# Tuning a minibinder against holo-[acyl-carrier-protein] synthase

A tryptophan on a helix marks this site, which mixes hydrophobic side chains with many lysines and arginines. The target is holo-[acyl-carrier-protein] synthase from unclassified Elusimicrobiota, and the binder is a helical miniprotein of 90 residues.

Target sequence: MIQTGIDIIEVKRIKRIIQTNKKFLEKVYTSTEVSYCNSKKNKWQHFAVRFAAKEAVWKALGKKDIWHRDIMVKNAEDGKPEVILSKKYKKLQNKISLSLSHTDDYAVAVAVYNK

Starting binder sequence: SKEVERLKKDFIEARKNARNNQEAAQVIFDLRSALYFIESGPTESEKPDREKIREQLEEALAELEEAVAKRPRESTRQLIALAKKLLKAL

Co-folded model of the target and the binder:
Amino acid sequence: MIQTGIDIIEVKRIKRIIQTNKKFLEKVYTSTEVSYCNSKKNKWQHFAVRFAAKEAVWKALGKKDIWHRDIMVKNAEDGKPEVILSKKYKKLQNKISLSLSHTDDYAVAVAVYNK
Amino acid sequence: SKEVERLKKDFIEARKNARNNQEAAQVIFDLRSALYFIESGPTESEKPDREKIREQLEEALAELEEAVAKRPRESTRQLIALAKKLLKAL
């Protein structure tokens, strides 16, 4: 059975929030994700698309107690995005496929959960 | 605190009910930002950050009020109520 989730986010809104609220940054992103995004010239699109990915995965899984930090996005060496889930949800990780895209202004993520 | 846990519960429900509410989709970030700031237990030394977050949340509330005026939705009204609670808690 296929469950899907999609999310689209304004890059400028996430940029403004992260710049003014360090608590948001710490609550949403892992240190690994922060390091990766900060290494990019267009870092705000990378922050935005990772947030969109966490939202898309949340929608696809339908689990109320999964949090943004439970859902990490990691890029493989070939640039393909992969989902890394926390221990509690680790068995679900292999069943989720992720596709990401962004422009200067918007980031979008699609998650497909093969339940 | 019980008040913070009530705000978190209200946020989770409001967000779930607004899942397909495209007029409110971007505003949810400002509400989440305010909630996380309140949850952290900010001190008087964080007053400048609180004022910036208040301004962002006031702009978000205005966006929601404009959205509900254009298209009445219960999920938008629920987000308006939550935004007002968050402003009071800041």

All structures and verdicts on binding are computed, and none has been checked by experiment. Each design mutates the template, meaning the best binder so far, and is compared with it.

## Glutamine 56 to arginine, glutamate 63 to arginine

Q: On binder helix 3, Gln56 touches target Arg16 and hydrogen-bonds to Thr20, while Glu63 pairs with target Arg13. What if both become arginine?

A: The pair is computed to be strongly unfavorable, with no reliable binding mode. Repulsion from the target's arginines is plausible, though neither mutation is isolated.

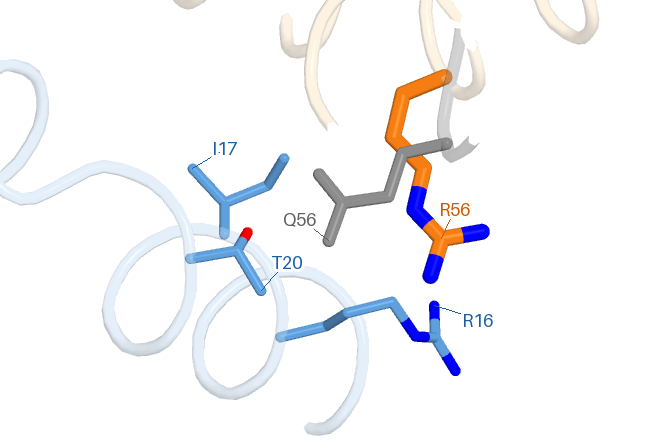
Glutamine 56 to arginine, with the old side chain gray, the new one orange, and target Arg16, Ile17 and Thr20 blue. Throughout, dashed lines are the polar contacts of just the one model drawn; the description keeps to bonds found in a majority of the models.

## Serine 40 to glycine

Q: Ser40, on binder helix 2, rests against target Lys23. How does glycine compare?

A: Glycine is computed to be unfavorable, despite new backbone hydrogen bonds to Lys23. Its flexibility may weaken the helix.

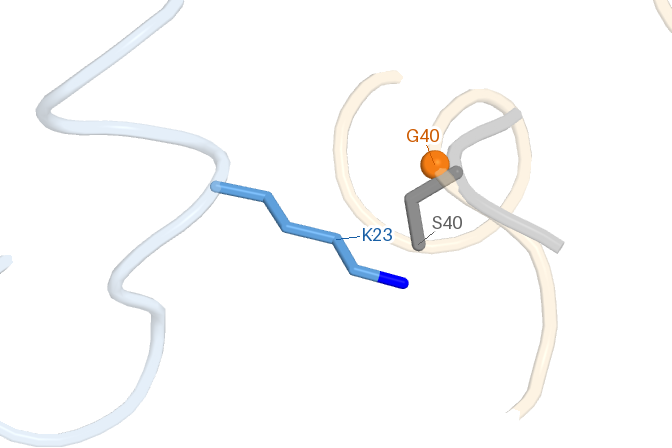
Serine 40 to glycine, beside target Lys23.

## Serine 33 to glutamine

Q: Ser33, on binder helix 2, touches target Ile17 and hydrogen-bonds to Asn21. What does the longer glutamine do?

A: It is computed to be strongly unfavorable, and the binder's placement becomes uncertain. The bonds to Asn21 may require a short side chain.

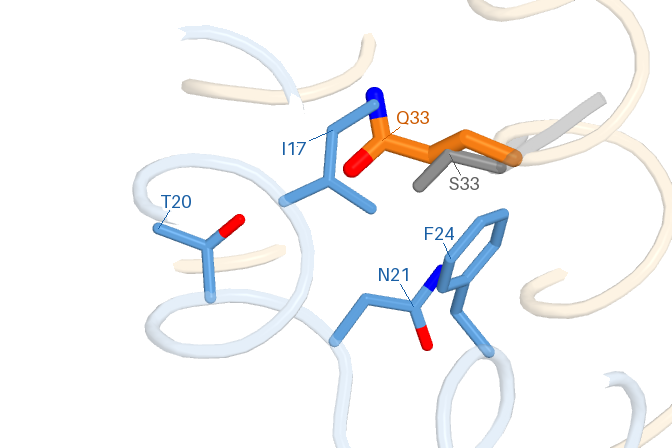
Serine 33 to glutamine, near target Ile17 and Asn21.

## Phenylalanine 29 to proline

Q: Phe29, on binder helix 2, lies against target Ile9, Arg13 and Phe51. How does proline fare?

A: Proline is computed to be strongly favorable, and this design becomes the template. Pro29 keeps those partners and adds target Ile14, although binder Gln26 loses some contacts. Proline often disrupts helices, but its compact ring may fit this patch more closely.

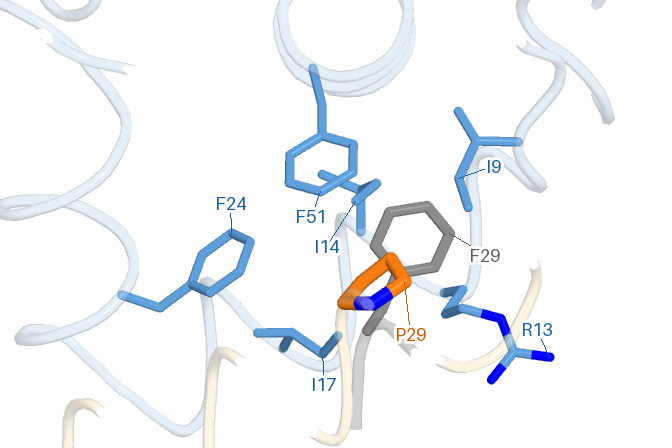
Phenylalanine 29 to proline, among target Ile9, Arg13, Ile14 and Phe51.

## Serine 33 to phenylalanine, glutamate 39 to aspartate

Q: Along binder helix 2, Ser33 hydrogen-bonds to target Asn21, and Glu39 pairs with target Lys27. What follows from phenylalanine and aspartate?

A: Together they are computed to be strongly unfavorable, leaving no dependable pose. Crowding at 33 or shorter reach at 39 could contribute.

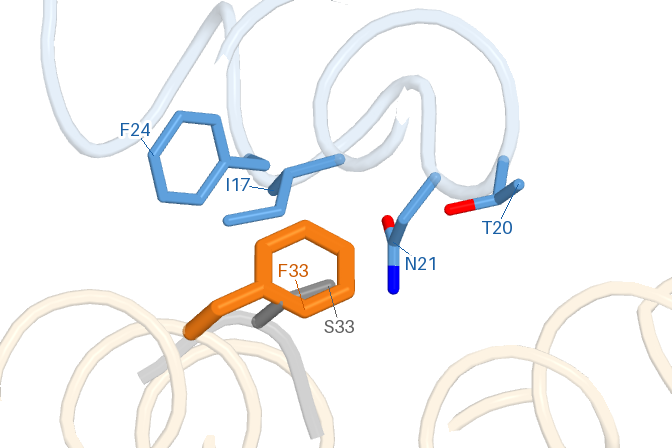
Serine 33 to phenylalanine, near target Asn21 and Phe24.

## Glutamine 22 to valine

Q: Gln22, on binder helix 2, only grazes target Ile6, Asp7 and Lys59. Does valine make a difference?

A: The mutation is computed to be strongly unfavorable, with no convincing complex. Such faint contacts do not explain the result.

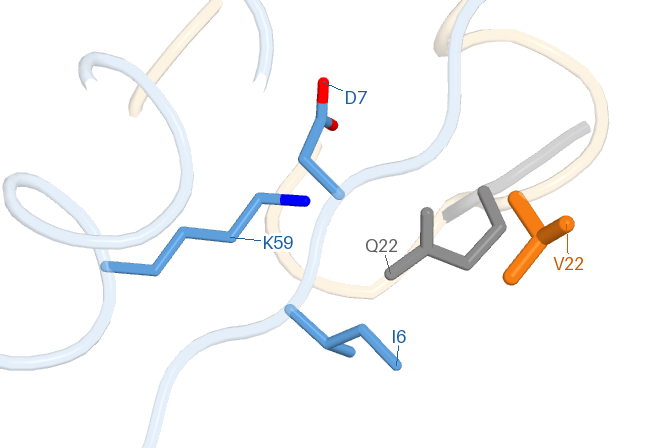
Glutamine 22 to valine, overlaid on the template's pose near target Ile6, Asp7 and Lys59.

## Arginine 15 to tryptophan, proline 29 to asparagine

Q: Arg15, on binder helix 1, pairs with target Glu55 and leans on Trp58. Binder Pro29 covers the patch around target Ile9. What about tryptophan and asparagine?

A: This design is computed to be strongly unfavorable and cannot be placed reliably. Losing the charge, the nonpolar ring or both may be responsible.

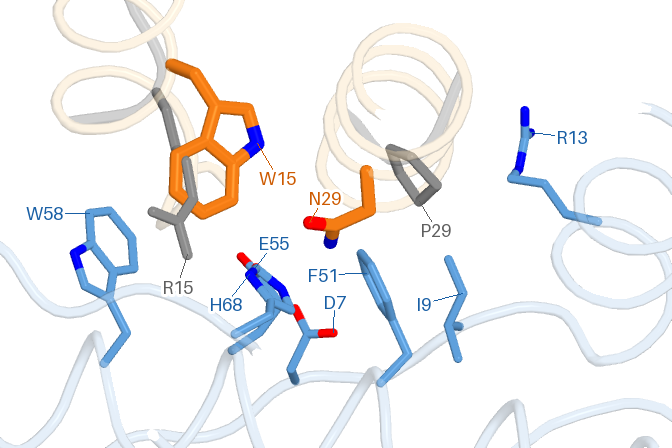
Arginine 15 to tryptophan and proline 29 to asparagine, overlaid on the template's pose near target Ile9, Glu55 and Trp58.

## Serine 33 to leucine, glutamine 56 to histidine

Q: Binder Ser33 hydrogen-bonds to target Asn21, and binder Gln56 to target Thr20 and the Arg16 backbone. How do leucine and histidine compare?

A: They are computed to be unfavorable. Leu33 touches target Ile17, Asn21 and Phe24, and His56 keeps the Thr20 bond. The added packing may not repay the lost bonds to Asn21 and Arg16.

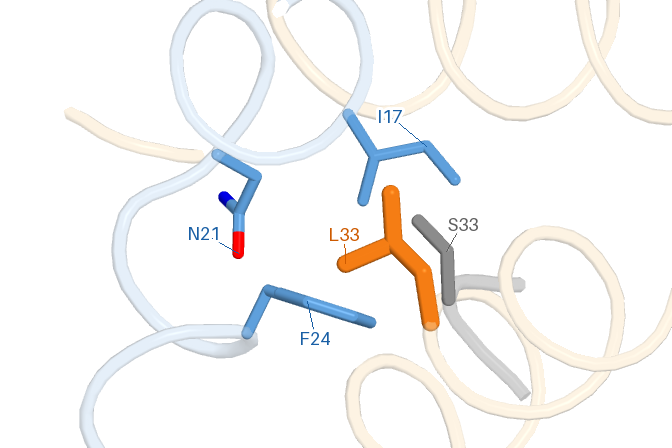
Serine 33 to leucine, near target Ile17, Asn21 and Phe24.

## Arginine 19 to glutamate, serine 33 to methionine

Q: Arg19, in a binder loop, touches target Trp58 and hydrogen-bonds to the Lys59 and Gly62 backbone. Binder Ser33 holds target Asn21. What do glutamate and methionine bring?

A: The combination is computed to be strongly unfavorable. Glu19 pairs with target Lys63 and Met33 touches target Phe24, but the old hydrogen bonds vanish, as does binder Arg32's salt bridge. These losses may outweigh the gains.

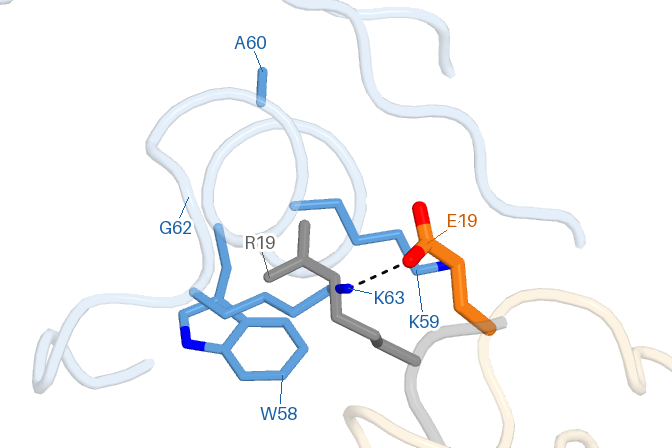
Arginine 19 to glutamate, near target Trp58, Lys59 and Lys63.

## Serine 33 to phenylalanine, glutamine 56 to valine

Q: Binder Ser33 and Gln56 hydrogen-bond to target Asn21 and Thr20, respectively. What happens with phenylalanine and valine?

A: The exchange is computed to be unfavorable. Phe33 lies against target Ile17, Thr20, Asn21 and Phe24, while Val56 touches only Arg16. Packing again seems a poor substitute for these hydrogen bonds.

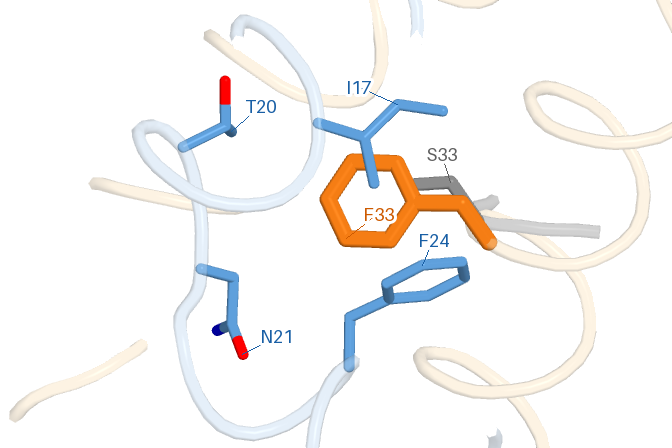
Serine 33 to phenylalanine, among target Ile17, Thr20, Asn21 and Phe24.

## Isoleucine 12 to valine

Q: Ile12, on binder helix 1, touches target Trp67. Does trimming it to valine matter?

A: The trim is computed to be neutral. Valine still reaches Trp67, so the extra carbon seems dispensable. The template keeps isoleucine.

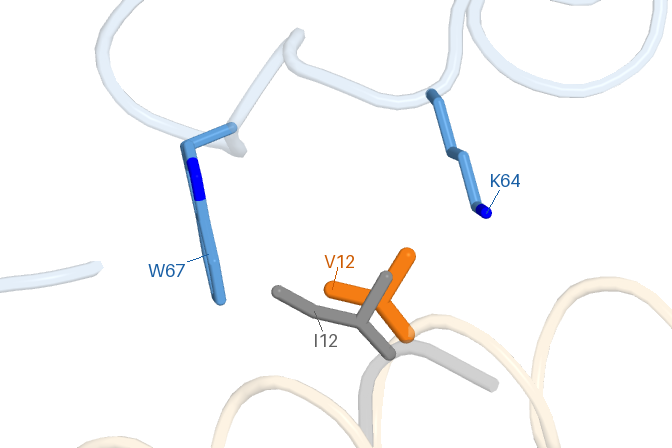
Isoleucine 12 to valine, near target Lys64 and Trp67.

## Arginine 15 to lysine

Q: Binder Arg15 engages target Glu55 and Trp58. How does lysine perform?

A: It is computed to be about equivalent and is not carried forward. Lysine keeps both the salt bridge and the packing, suggesting that either long, positive side chain serves.

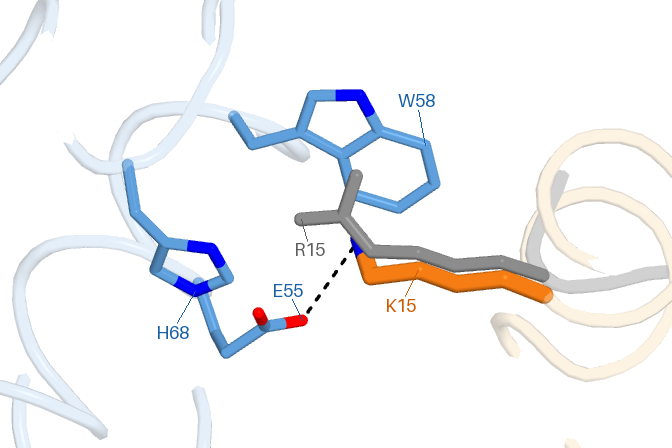
Arginine 15 to lysine, near target Glu55 and Trp58.

## Arginine 19 to tryptophan

Q: Binder Arg19 contacts target Trp58, Lys59 and Gly62. What if it becomes tryptophan?

A: The effect is computed to be neutral, and the template stands. Trp19 touches target Lys63 instead, so the old backbone hydrogen bonds appear inessential.

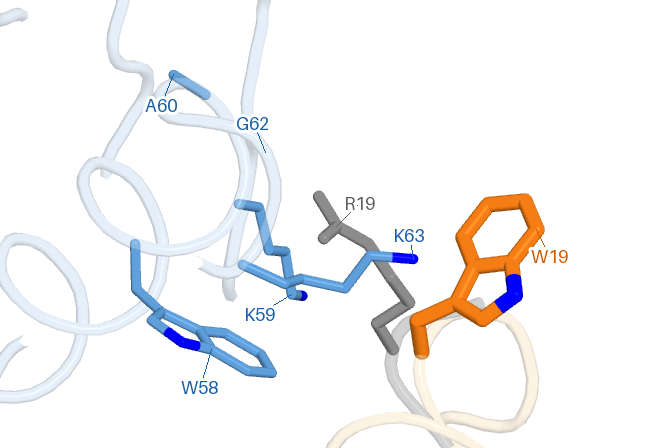
Arginine 19 to tryptophan, near target Trp58, Lys59 and Lys63.

## Tyrosine 36 to arginine

Q: Tyr36, on binder helix 2, sits against target Lys23, Phe24 and Lys27. How does arginine fare?

A: Arginine is computed to be strongly unfavorable, with no trustworthy pose. It probably sacrifices aromatic packing while bringing positive charge near the lysines.

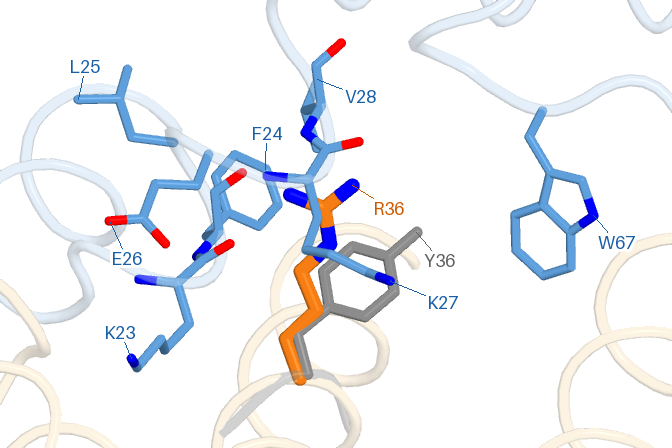
Tyrosine 36 to arginine, overlaid on the template's pose near target Lys23, Phe24 and Lys27.

## Phenylalanine 37 to glutamine

Q: Phe37, on binder helix 2, covers target Asn21. What does polar glutamine do?

A: This mutation is computed to be unfavorable. Gln37 hardly reaches Asn21, and binder Arg32 loses its salt bridge. The ring may help seat the helix.

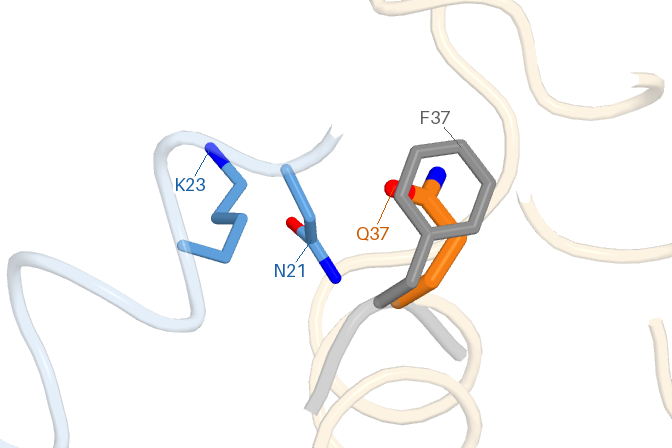
Phenylalanine 37 to glutamine, near target Asn21 and Lys23.

## Lysine 16 to tryptophan, arginine 32 to leucine

Q: Lys16, on binder helix 1, just brushes target Trp58. Arg32, on binder helix 2, pairs with target Glu55 and contacts Phe24 and His68. What about tryptophan and leucine?

A: The pair is computed to be favorable and joins the template. Trp16 lies against target Trp58, Gly62 and Lys64. Leu32 gives up the salt bridge and nestles among target Phe24, Phe51, Trp67 and His68. Better packing against aromatic rings is the likely reason, though neither mutation can be credited alone.

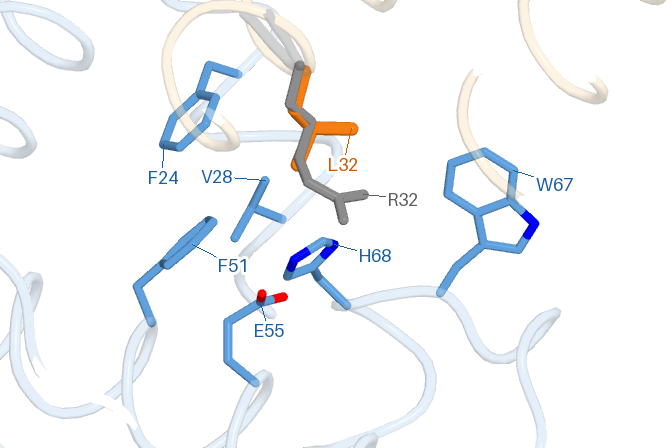
Arginine 32 to leucine, among target Phe24, Phe51, Trp67 and His68.

## Arginine 19 to lysine, aspartate 30 to threonine

Q: Binder Arg19 now touches only target Trp58, and Asp30, on binder helix 2, pairs with target Arg13. How do lysine and threonine compare?

A: They are computed to be neutral and are not kept. Lys19 retains the packing and Thr30 hydrogen-bonds to Arg13, so each may fill the old role.

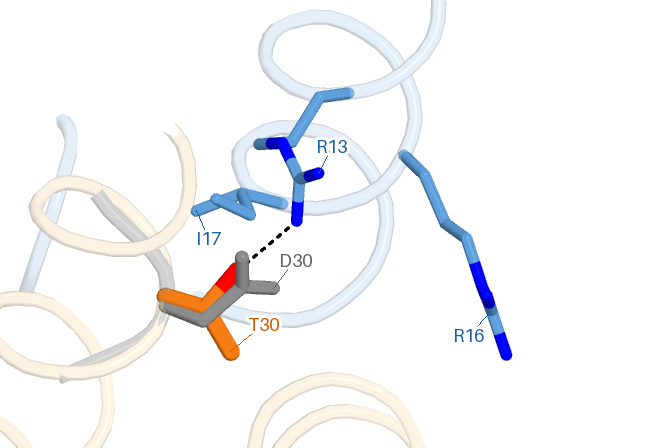
Aspartate 30 to threonine, near target Arg13 and Arg16.

## Serine 40 to alanine

Q: Binder Ser40 touches target Lys23. What happens with alanine?

A: Alanine is computed to be neutral, so serine stays. The contact persists, suggesting that glycine's penalty comes from something other than losing the hydroxyl.

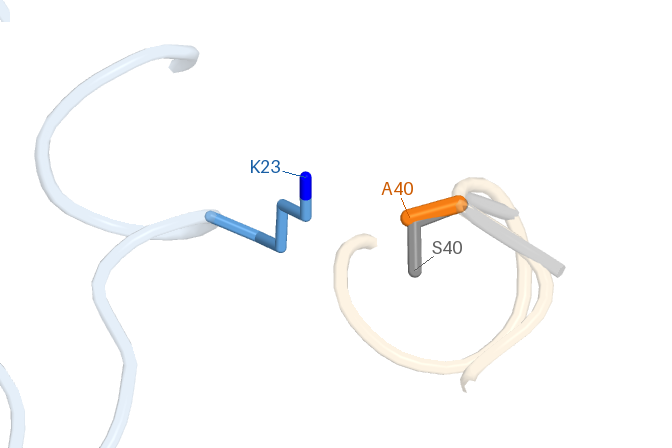
Serine 40 to alanine, beside target Lys23.

## Glutamate 65 to lysine

Q: Glu65, on binder helix 3, makes no lasting target contact. Does reversing its charge matter?

A: The reversal is computed to be neutral and is not adopted. Lysine also stays clear of the target, which probably explains why.

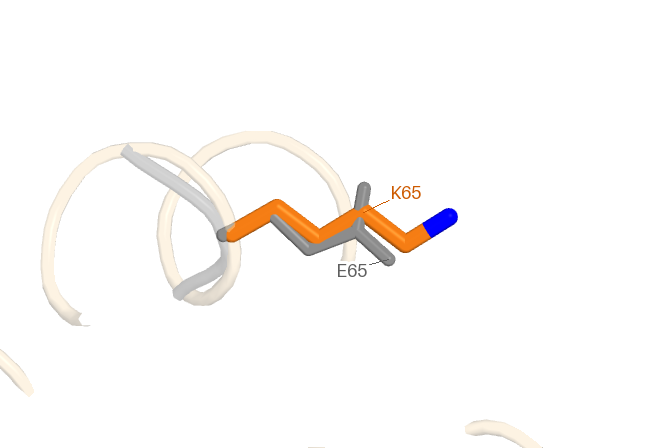
Glutamate 65 to lysine, with no target residue close enough to draw.

## What this target wants from a binder

The best design carries phenylalanine 29 to proline, lysine 16 to tryptophan and arginine 32 to leucine. It is computed to be far more favorable than the start, with a confidently predicted interface.

Final binder sequence: SKEVERLKKDFIEARWNARNNQEAAQVIPDLLSALYFIESGPTESEKPDREKIREQLEEALAELEEAVAKRPRESTRQLIALAKKLLKAL

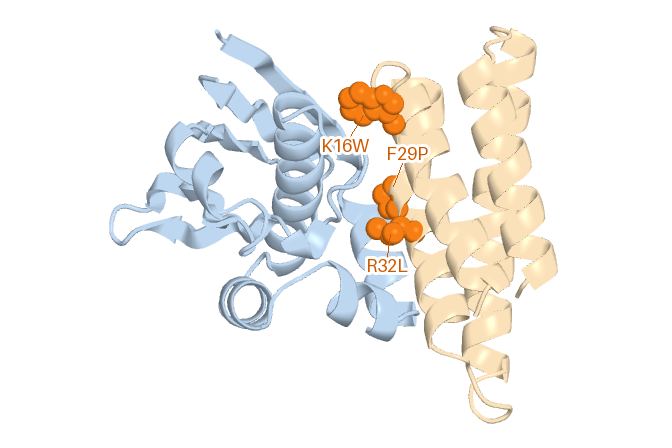
The final complex, with the target pale blue, the binder pale orange and the mutated side chains as orange spheres.

The predictions favor a nonpolar core on binder helix 2: compact Pro29 against target Ile9, Ile14 and Phe51, with aromatic rings at binder positions 36 and 37. Binder Leu32 and Trp16, favored as a pair, extend the packing across the target's aromatic residues.

Around this core, they favor a positive side chain at binder position 15 for target Glu55, a small serine at 33 for target Asn21, and glutamine over valine at 22. The best design also keeps binder Gln56 for target Thr20, and acidic groups facing target Arg13, Lys23 and Lys27. Binder positions 12, 19, 30 and 65 tolerate some change.

The predictions argue against larger residues at binder position 33, glycine at 40, and new arginines facing the target's basic residues, whether at 36 or at 56 and 63 together.